# Notebook: a nanobody against a small helical domain

The target's chain ends in a glutamine, a polar residue whose flexible side chain can both give and accept hydrogen bonds. Just before it, at the end of a helix, come a methionine, a tyrosine, a leucine and a glutamate, so a binder approaching this end meets greasy, polar and charged surface close together. The target is a DUF4287 domain-containing protein, and the sequence used may be only one domain of it.

Target sequence: MGLSPKEMETAIINNLPAKTGKSINEWFNVLLKENLASNKEMKACLKEKHQVGHFQAQTIVKMYLEQ

The binder was a nanobody, a single antibody domain that usually grips its target with three loops, CDR1, CDR2 and CDR3. Its residues are numbered sequentially along the chain.

Starting binder sequence: QVQLVESGGGLVQAGGSLRLSCAASGRTSNVNPIGWFRQAPGKEREIVGAIAPVRGRTYYADSVRGRVTISRDYAQNTVYLQMNSLKPEDTAVYYCAAMQYASRDGLRDESYYDYWGQGTQVTVSS

Every structure and every outcome below was computed; none was measured at the bench. The starting binder had no reliable predicted placement on the target, so its contacts could not be read. Each variant was compared with the working design, the best binder found up to that point.

## Asn32Thr

Asn32 sits in CDR1 of the binder. With no dependable placement, no target partner could be assigned to it. The replacement exchanged an amide for a smaller side chain carrying a hydroxyl. It was predicted to be harmful, and the working design kept Asn32. The variant's placement was equally unclear, so the contacts offered no reason.

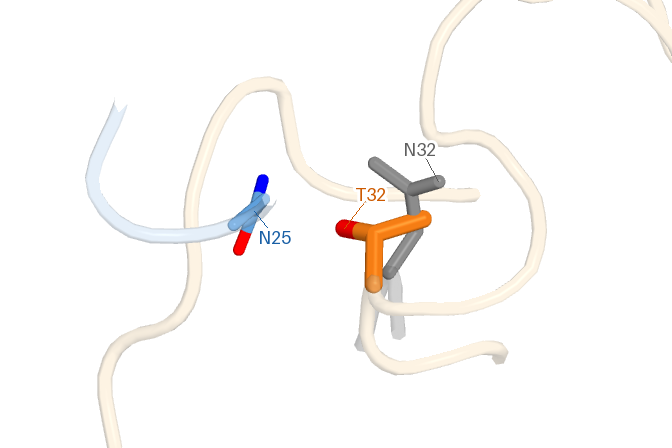
Close-up of Asn32Thr near target Asn25, with the old side chain gray, the new one orange and the target residue blue. The close-ups each come from a single predicted structure, whose polar contacts are dashed; the discussion ignores those that don't recur across predictions.

## Gly56Arg

Gly56 lies in CDR2, and its contacts were also unknown. Arginine put a long, positively charged side chain where there had been none. Predicted affinity fell, and Gly56 stayed. No trustworthy contacts emerged for Arg56; its added bulk may have been hard to accommodate, but that is only an inference.

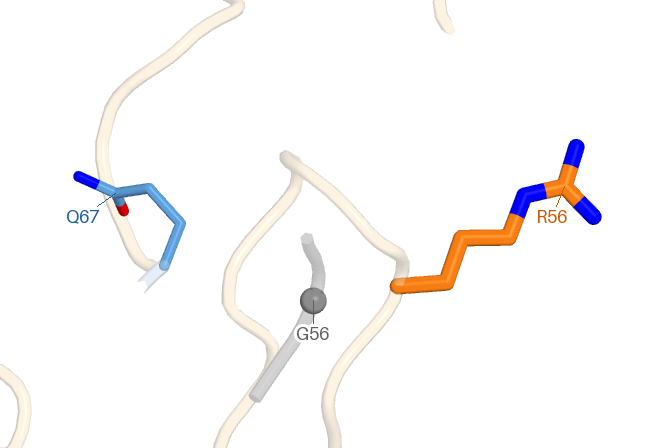
Close-up of Gly56Arg with target Gln67 drawn.

## Tyr101Arg

Tyr101 is in CDR3, where a large aromatic side chain often does much of the binding. Its partners could not yet be named. Arginine kept the length but traded the ring for a positive charge. The model expected weaker binding, so the tyrosine was retained. Arg101 had no reliably placed partner either, which left the loss of aromaticity as a possible reason, not a demonstrated one.

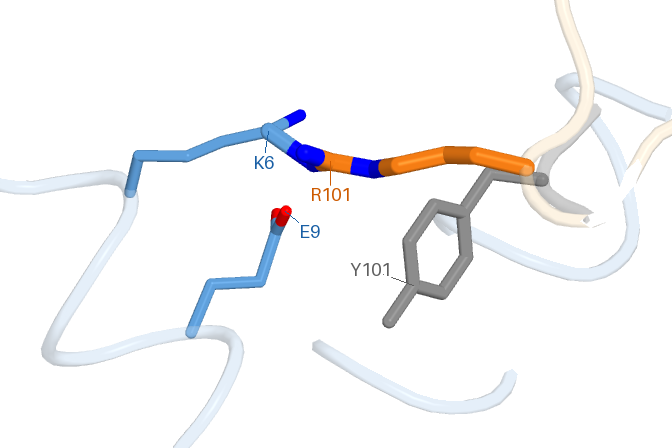
Close-up of Tyr101Arg, with the old binder laid onto the new pose and target Lys6 and Glu9 drawn.

## Asn32Gly

This variant returned to Asn32 in CDR1, still without an assigned contact, and removed its side chain altogether. The replacement was predicted to be harmful, and asparagine remained in place. Neither threonine nor glycine was favored here, yet with no settled placement for Gly32 the contacts did not say what asparagine contributed.

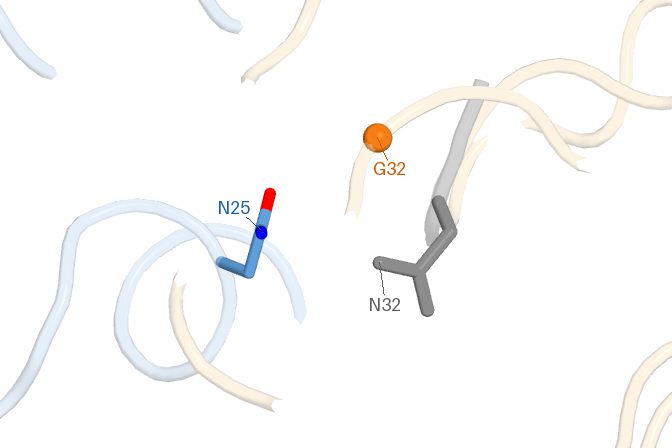
Close-up of Asn32Gly with target Asn25 drawn.

## Val31Thr with Arg55Lys

Two replacements came together. Val31Thr, in CDR1, swapped a greasy side chain for a similarly sized one with a hydroxyl; Arg55Lys, in CDR2, kept the positive charge but changed the group carrying it. Neither original residue had a known partner. Predicted affinity fell for the pair, and neither change was carried forward. The new contacts were unresolved too, so the harm could not be assigned to one replacement.

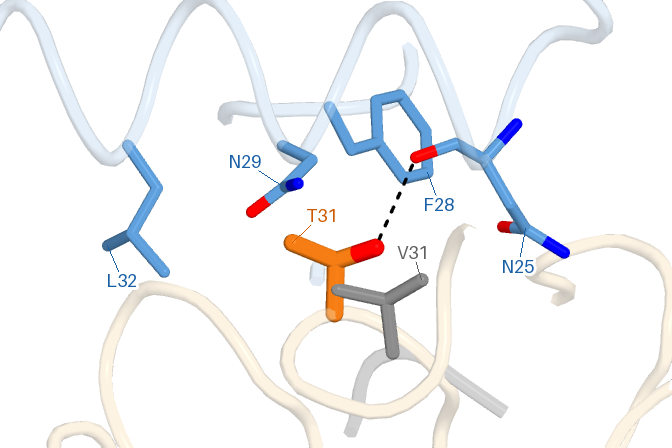
Close-up of Val31Thr with target Asn25, Phe28, Asn29 and Leu32 drawn.

## Val31Lys

Val31 was tested alone, its contacts still unknown, with a long, charged lysine in place of the compact, greasy valine. This was another replacement predicted to be harmful, and Val31 stayed. Although Lys31 had no dependable contacts, a charged side chain may have suited this position poorly because it gave up valine's greasy character.

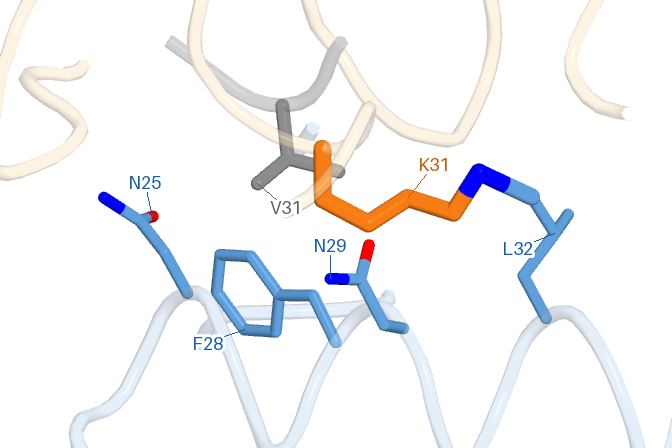
Close-up of Val31Lys with target Asn25, Phe28, Asn29 and Leu32 drawn.

## Arg57Lys with Asp105Ser

Again two loops changed at once. Arg57Lys, in CDR2, preserved a positive charge, while Asp105Ser, in CDR3, removed a negative one. Neither starting residue had a readable contact. The pair was predicted to lower affinity, and both original residues were kept. The placement remained uncertain. Losing the aspartate's charge may have mattered, but the lysine was equally open to blame.

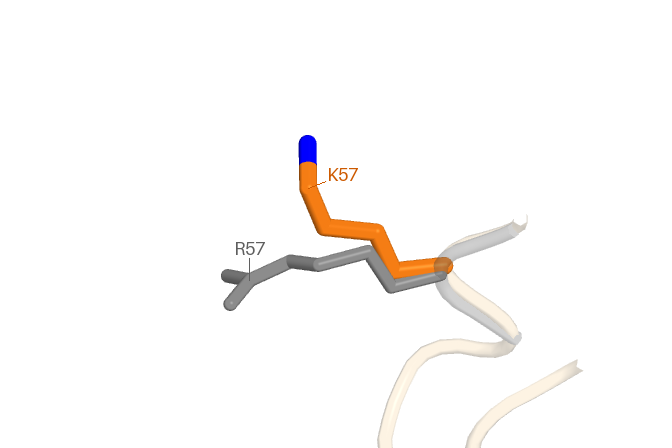
Close-up of Arg57Lys, with the old binder laid onto the new pose and no target residue close enough to be drawn.

## Tyr101Asn

At Tyr101, whose partners were still unidentified, asparagine replaced the big aromatic ring with a short polar amide. Predicted affinity fell once more, and the working design kept its tyrosine. Asn101 gained no reliably placed contact. Arginine and asparagine differ in size and charge, but both lack the ring, so a need for aromatic surface was a reasonable inference.

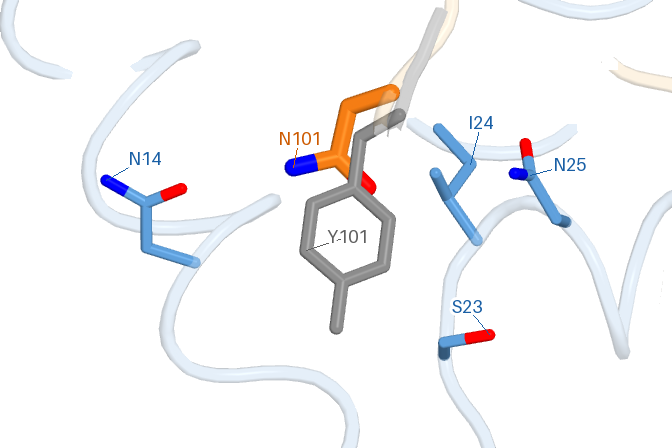
Close-up of Tyr101Asn with target Asn14, Ser23, Ile24 and Asn25 drawn.

## Met99Leu

Met99 sits early in CDR3 and had no assigned partner. Leucine kept the position greasy but gave it a branched side chain without sulfur. This replacement was predicted to be helpful, and Leu99 entered the working design. The binder now had a placement from which contacts could be read, yet Leu99 itself held no lasting contact with the target. Any benefit was therefore probably indirect, and the contacts did not show how it arose.

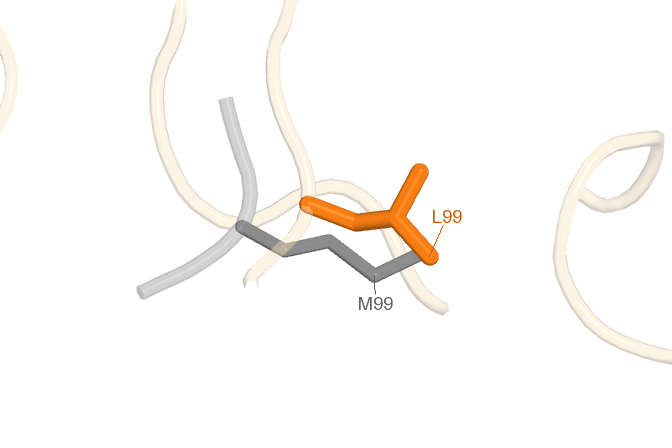
Close-up of Met99Leu, with no target residue close enough to be drawn.

## Pro53Leu with Ala102Leu

In the working design, Pro53 of CDR2 rested against target Gln67, while the backbone of Ala102 in CDR3 hydrogen-bonded to the same glutamine. Both became leucine, enlarging two greasy side chains around one target residue. The pair was predicted to be severely harmful, and neither leucine was retained. The reliable placement disappeared, and with it any view of new contacts. Crowding around Gln67 was possible, but the pair alone could not show which leucine was at fault.

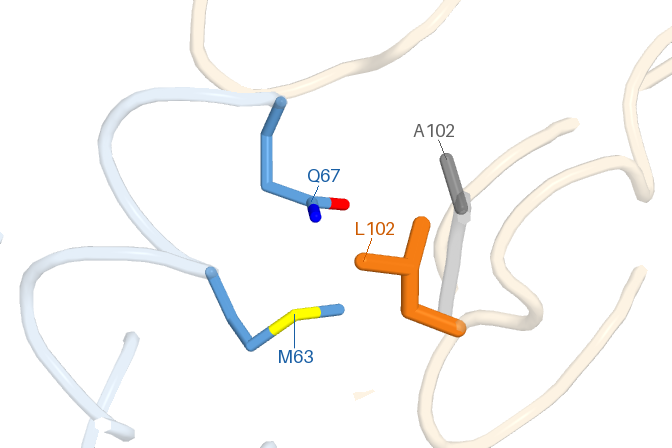
Close-up of Ala102Leu, with the variant laid onto the earlier design's pose and target Met63 and Gln67 drawn.

## Pro33Gly

Pro33, at the end of CDR1, made only a slight contact with target Gln67. Glycine removed its side chain. Predicted affinity dropped sharply, so Pro33 was kept. The variant had no dependable placement. Such a large loss seemed out of proportion to so small a contact, and the contacts did not explain it.

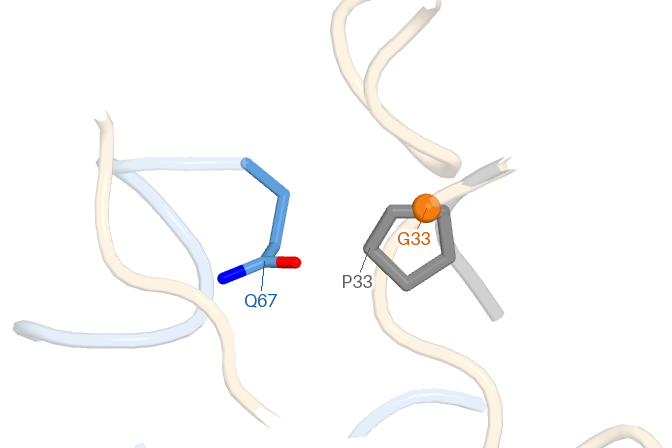
Close-up of Pro33Gly, with the variant laid onto the earlier design's pose and target Gln67 drawn.

## Ala102Leu

Here the CDR3 replacement was made by itself, with Pro53 intact. Ala102 began with its backbone hydrogen bond to target Gln67 and little side chain to add to it. Leucine was predicted to be strongly helpful, and Leu102 joined Leu99 in the working design. The backbone bond survived, and the larger side chain now lay against Gln67, a likely source of the gain even though Ala52 in CDR2 lost its own packing there. The result also recast the earlier pair: its harm probably came from Leu53, or from the two leucines together, not from Leu102 alone.

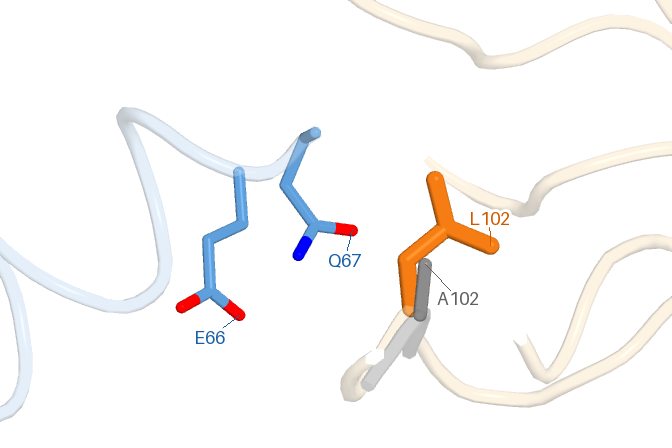
Close-up of Ala102Leu with target Glu66 and Gln67 drawn.

## Leu102Ile

Leu102 held target Gln67 through both a backbone hydrogen bond and side-chain packing. Isoleucine has the same number of carbons, arranged differently. The replacement was nonetheless predicted to be harmful, and leucine stayed. Ile102 kept both kinds of contact, so the contacts gave no reason for the fall.

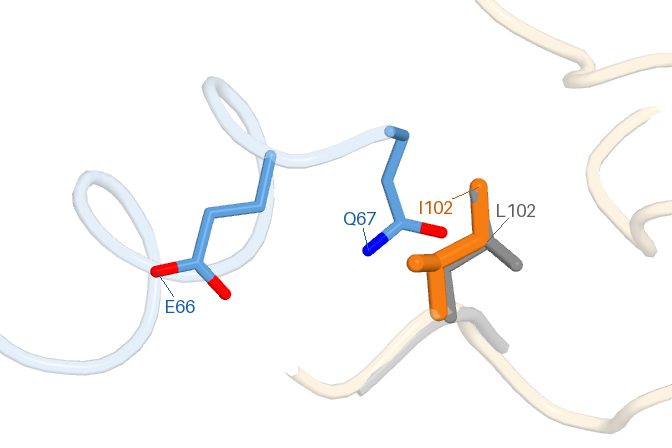
Close-up of Leu102Ile with target Glu66 and Gln67 drawn.

## Ala52Thr with Val54Ile

Both replacements were in CDR2. Ala52 only grazed target Gln67. Val54 did more, packing against Leu32, Tyr64 and Gln67 and sharing a backbone-to-backbone hydrogen bond with Gln67. Threonine added a hydroxyl and some bulk at the first position; isoleucine added one carbon at the second. Together they were predicted to be helpful, and both were carried forward. Thr52 and Ile54 kept the contacts of their predecessors. Elsewhere, the side chain of Arg55 gained a hydrogen bond to the backbone of Leu65, and Asp105 formed a salt bridge with Lys6. These gains may explain the improvement, but the credit could not be divided between the replacements.

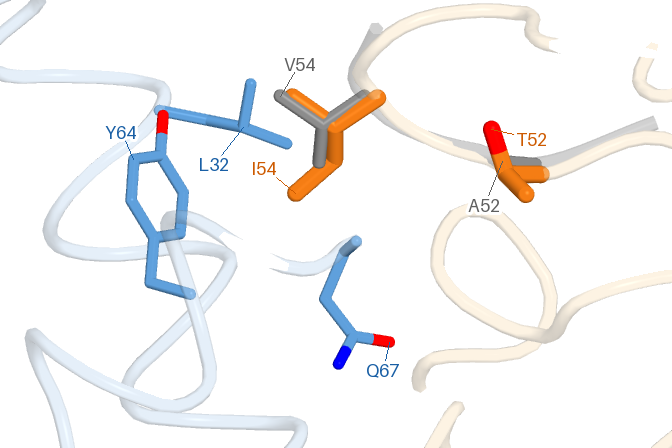
Close-up of Val54Ile and Ala52Thr with target Leu32, Tyr64 and Gln67 drawn.

## Arg57Tyr with Leu102Val

The side chain of Arg57 hydrogen-bonded to the backbone of target Glu66, and the backbone of Leu102 to Gln67. Tyrosine replaced the first residue's charge with an aromatic ring, while valine shortened the second. The combination was predicted to be harmless, with affinity essentially unchanged, so the working design kept Arg57 and Leu102. Tyr57 made no lasting contact, whereas Val102 kept the backbone bond and packed against Gln67. A loss and a gain may have offset each other, though neither effect was isolated.

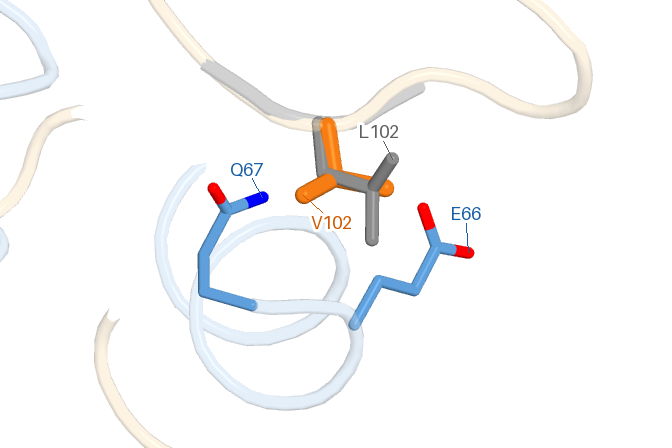
Close-up of Leu102Val with target Glu66 and Gln67 drawn.

## Val31Gly

With the placement now readable, Val31 could be seen packing against target Asn25 and Phe28. Glycine left nothing there to pack. Predicted affinity fell steeply, and valine was kept. Gly31 made a backbone hydrogen bond to Asn25, but neighboring Asn30 lost its hydrogen bond to Asn29. The missing greasy side chain was the likeliest reason, in keeping with the poor showing of lysine here.

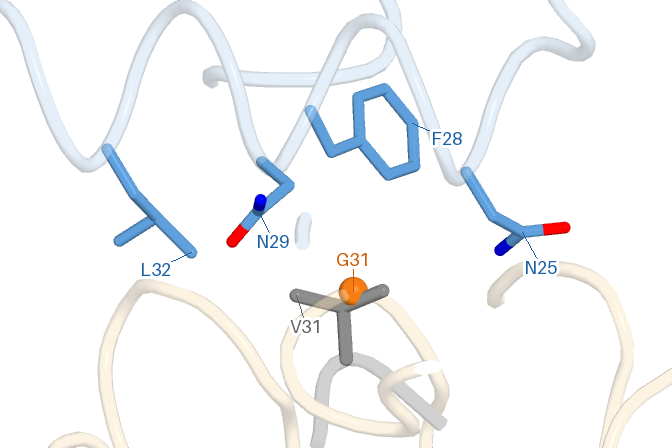
Close-up of Val31Gly with target Asn25, Phe28, Asn29 and Leu32 drawn.

## Tyr101Leu

Tyr101 could now be seen against a greasy patch of the target formed by Ile13, Ile24, Phe28 and Met63. Leucine was also greasy, but smaller and without a ring. Even this replacement was predicted to be harmful, and the tyrosine remained. Leu101 reached the same four residues, while Asp105 lost its salt bridge with Lys6. The smaller, nonaromatic side chain probably covered the patch less well, and the lost salt bridge may have added to the cost.

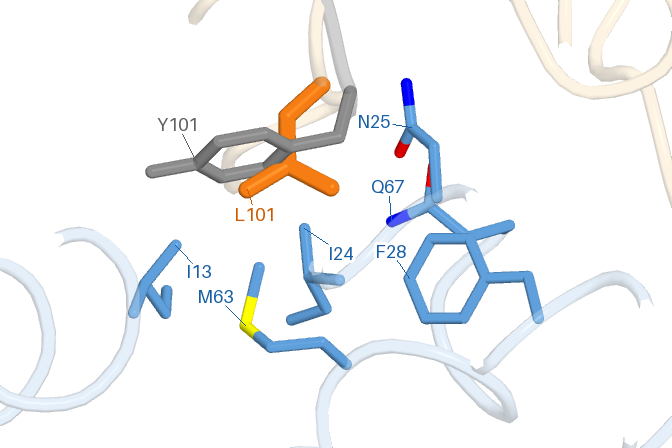
Close-up of Tyr101Leu with target Ile13, Ile24, Asn25, Phe28, Met63 and Gln67 drawn.

## The final binder

The best design overall was the one reached with Ala52Thr and Val54Ile, added to Met99Leu and Ala102Leu. It was predicted to bind far better than the starting binder, and its predicted placement was confident.

Final binder sequence: QVQLVESGGGLVQAGGSLRLSCAASGRTSNVNPIGWFRQAPGKEREIVGAITPIRGRTYYADSVRGRVTISRDYAQNTVYLQMNSLKPEDTAVYYCAALQYLSRDGLRDESYYDYWGQGTQVTVSS

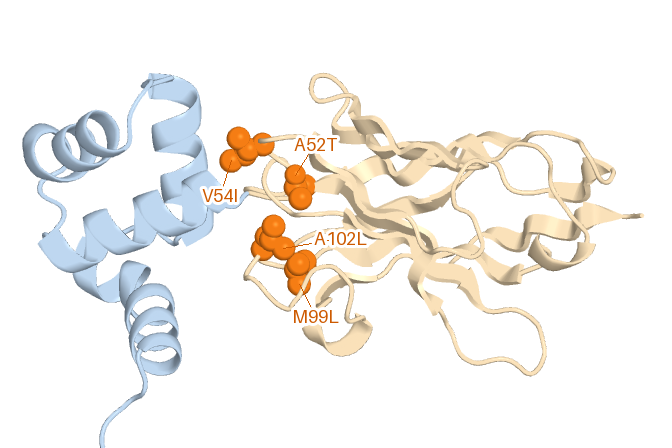
The whole final complex, with the target pale blue, the binder pale orange, and the side chains that differ from the start shown as orange spheres.

## What this target wants from a binder

The predictions favor a large aromatic side chain at binder position 101, facing target Ile13, Ile24, Phe28 and Met63. Arginine, asparagine and leucine all did worse than tyrosine there, so greasiness alone did not appear to be enough. Beside it, position 31 favors a compact greasy side chain against Asn25 and Phe28. Glycine was costly and lysine harmful; threonine also fared poorly, but only alongside Arg55Lys.

Around target Gln67, the predictions favor leucine at position 102 over alanine or isoleucine. Valine was tolerated only in combination with Arg57Tyr, so its own effect is unknown. Proline is the safer choice at 53, since leucine there was tested only in a damaging pair. Isoleucine at 54, packing against Leu32, Tyr64 and Gln67, is favored together with threonine at 52, not proven separately.

Polar and charged contacts complete the predicted interface. Arg27 pairs with target Glu26, Asp105 with Lys6, and the side chains of Arg55 and Arg57 reach the backbones of Leu65 and Glu66. Keeping Asp105 is reasonable, though its replacement by serine was tested only with Arg57Lys. Arg57 may be more replaceable, since its change to tyrosine was harmless in a pair.

Finally, the predictions advise against disturbing Asn32, Pro33 or Gly56, even though their contacts do not explain why, and they favor leucine at 99 despite its lack of a lasting target contact. A position can matter to the prediction without visibly touching the target.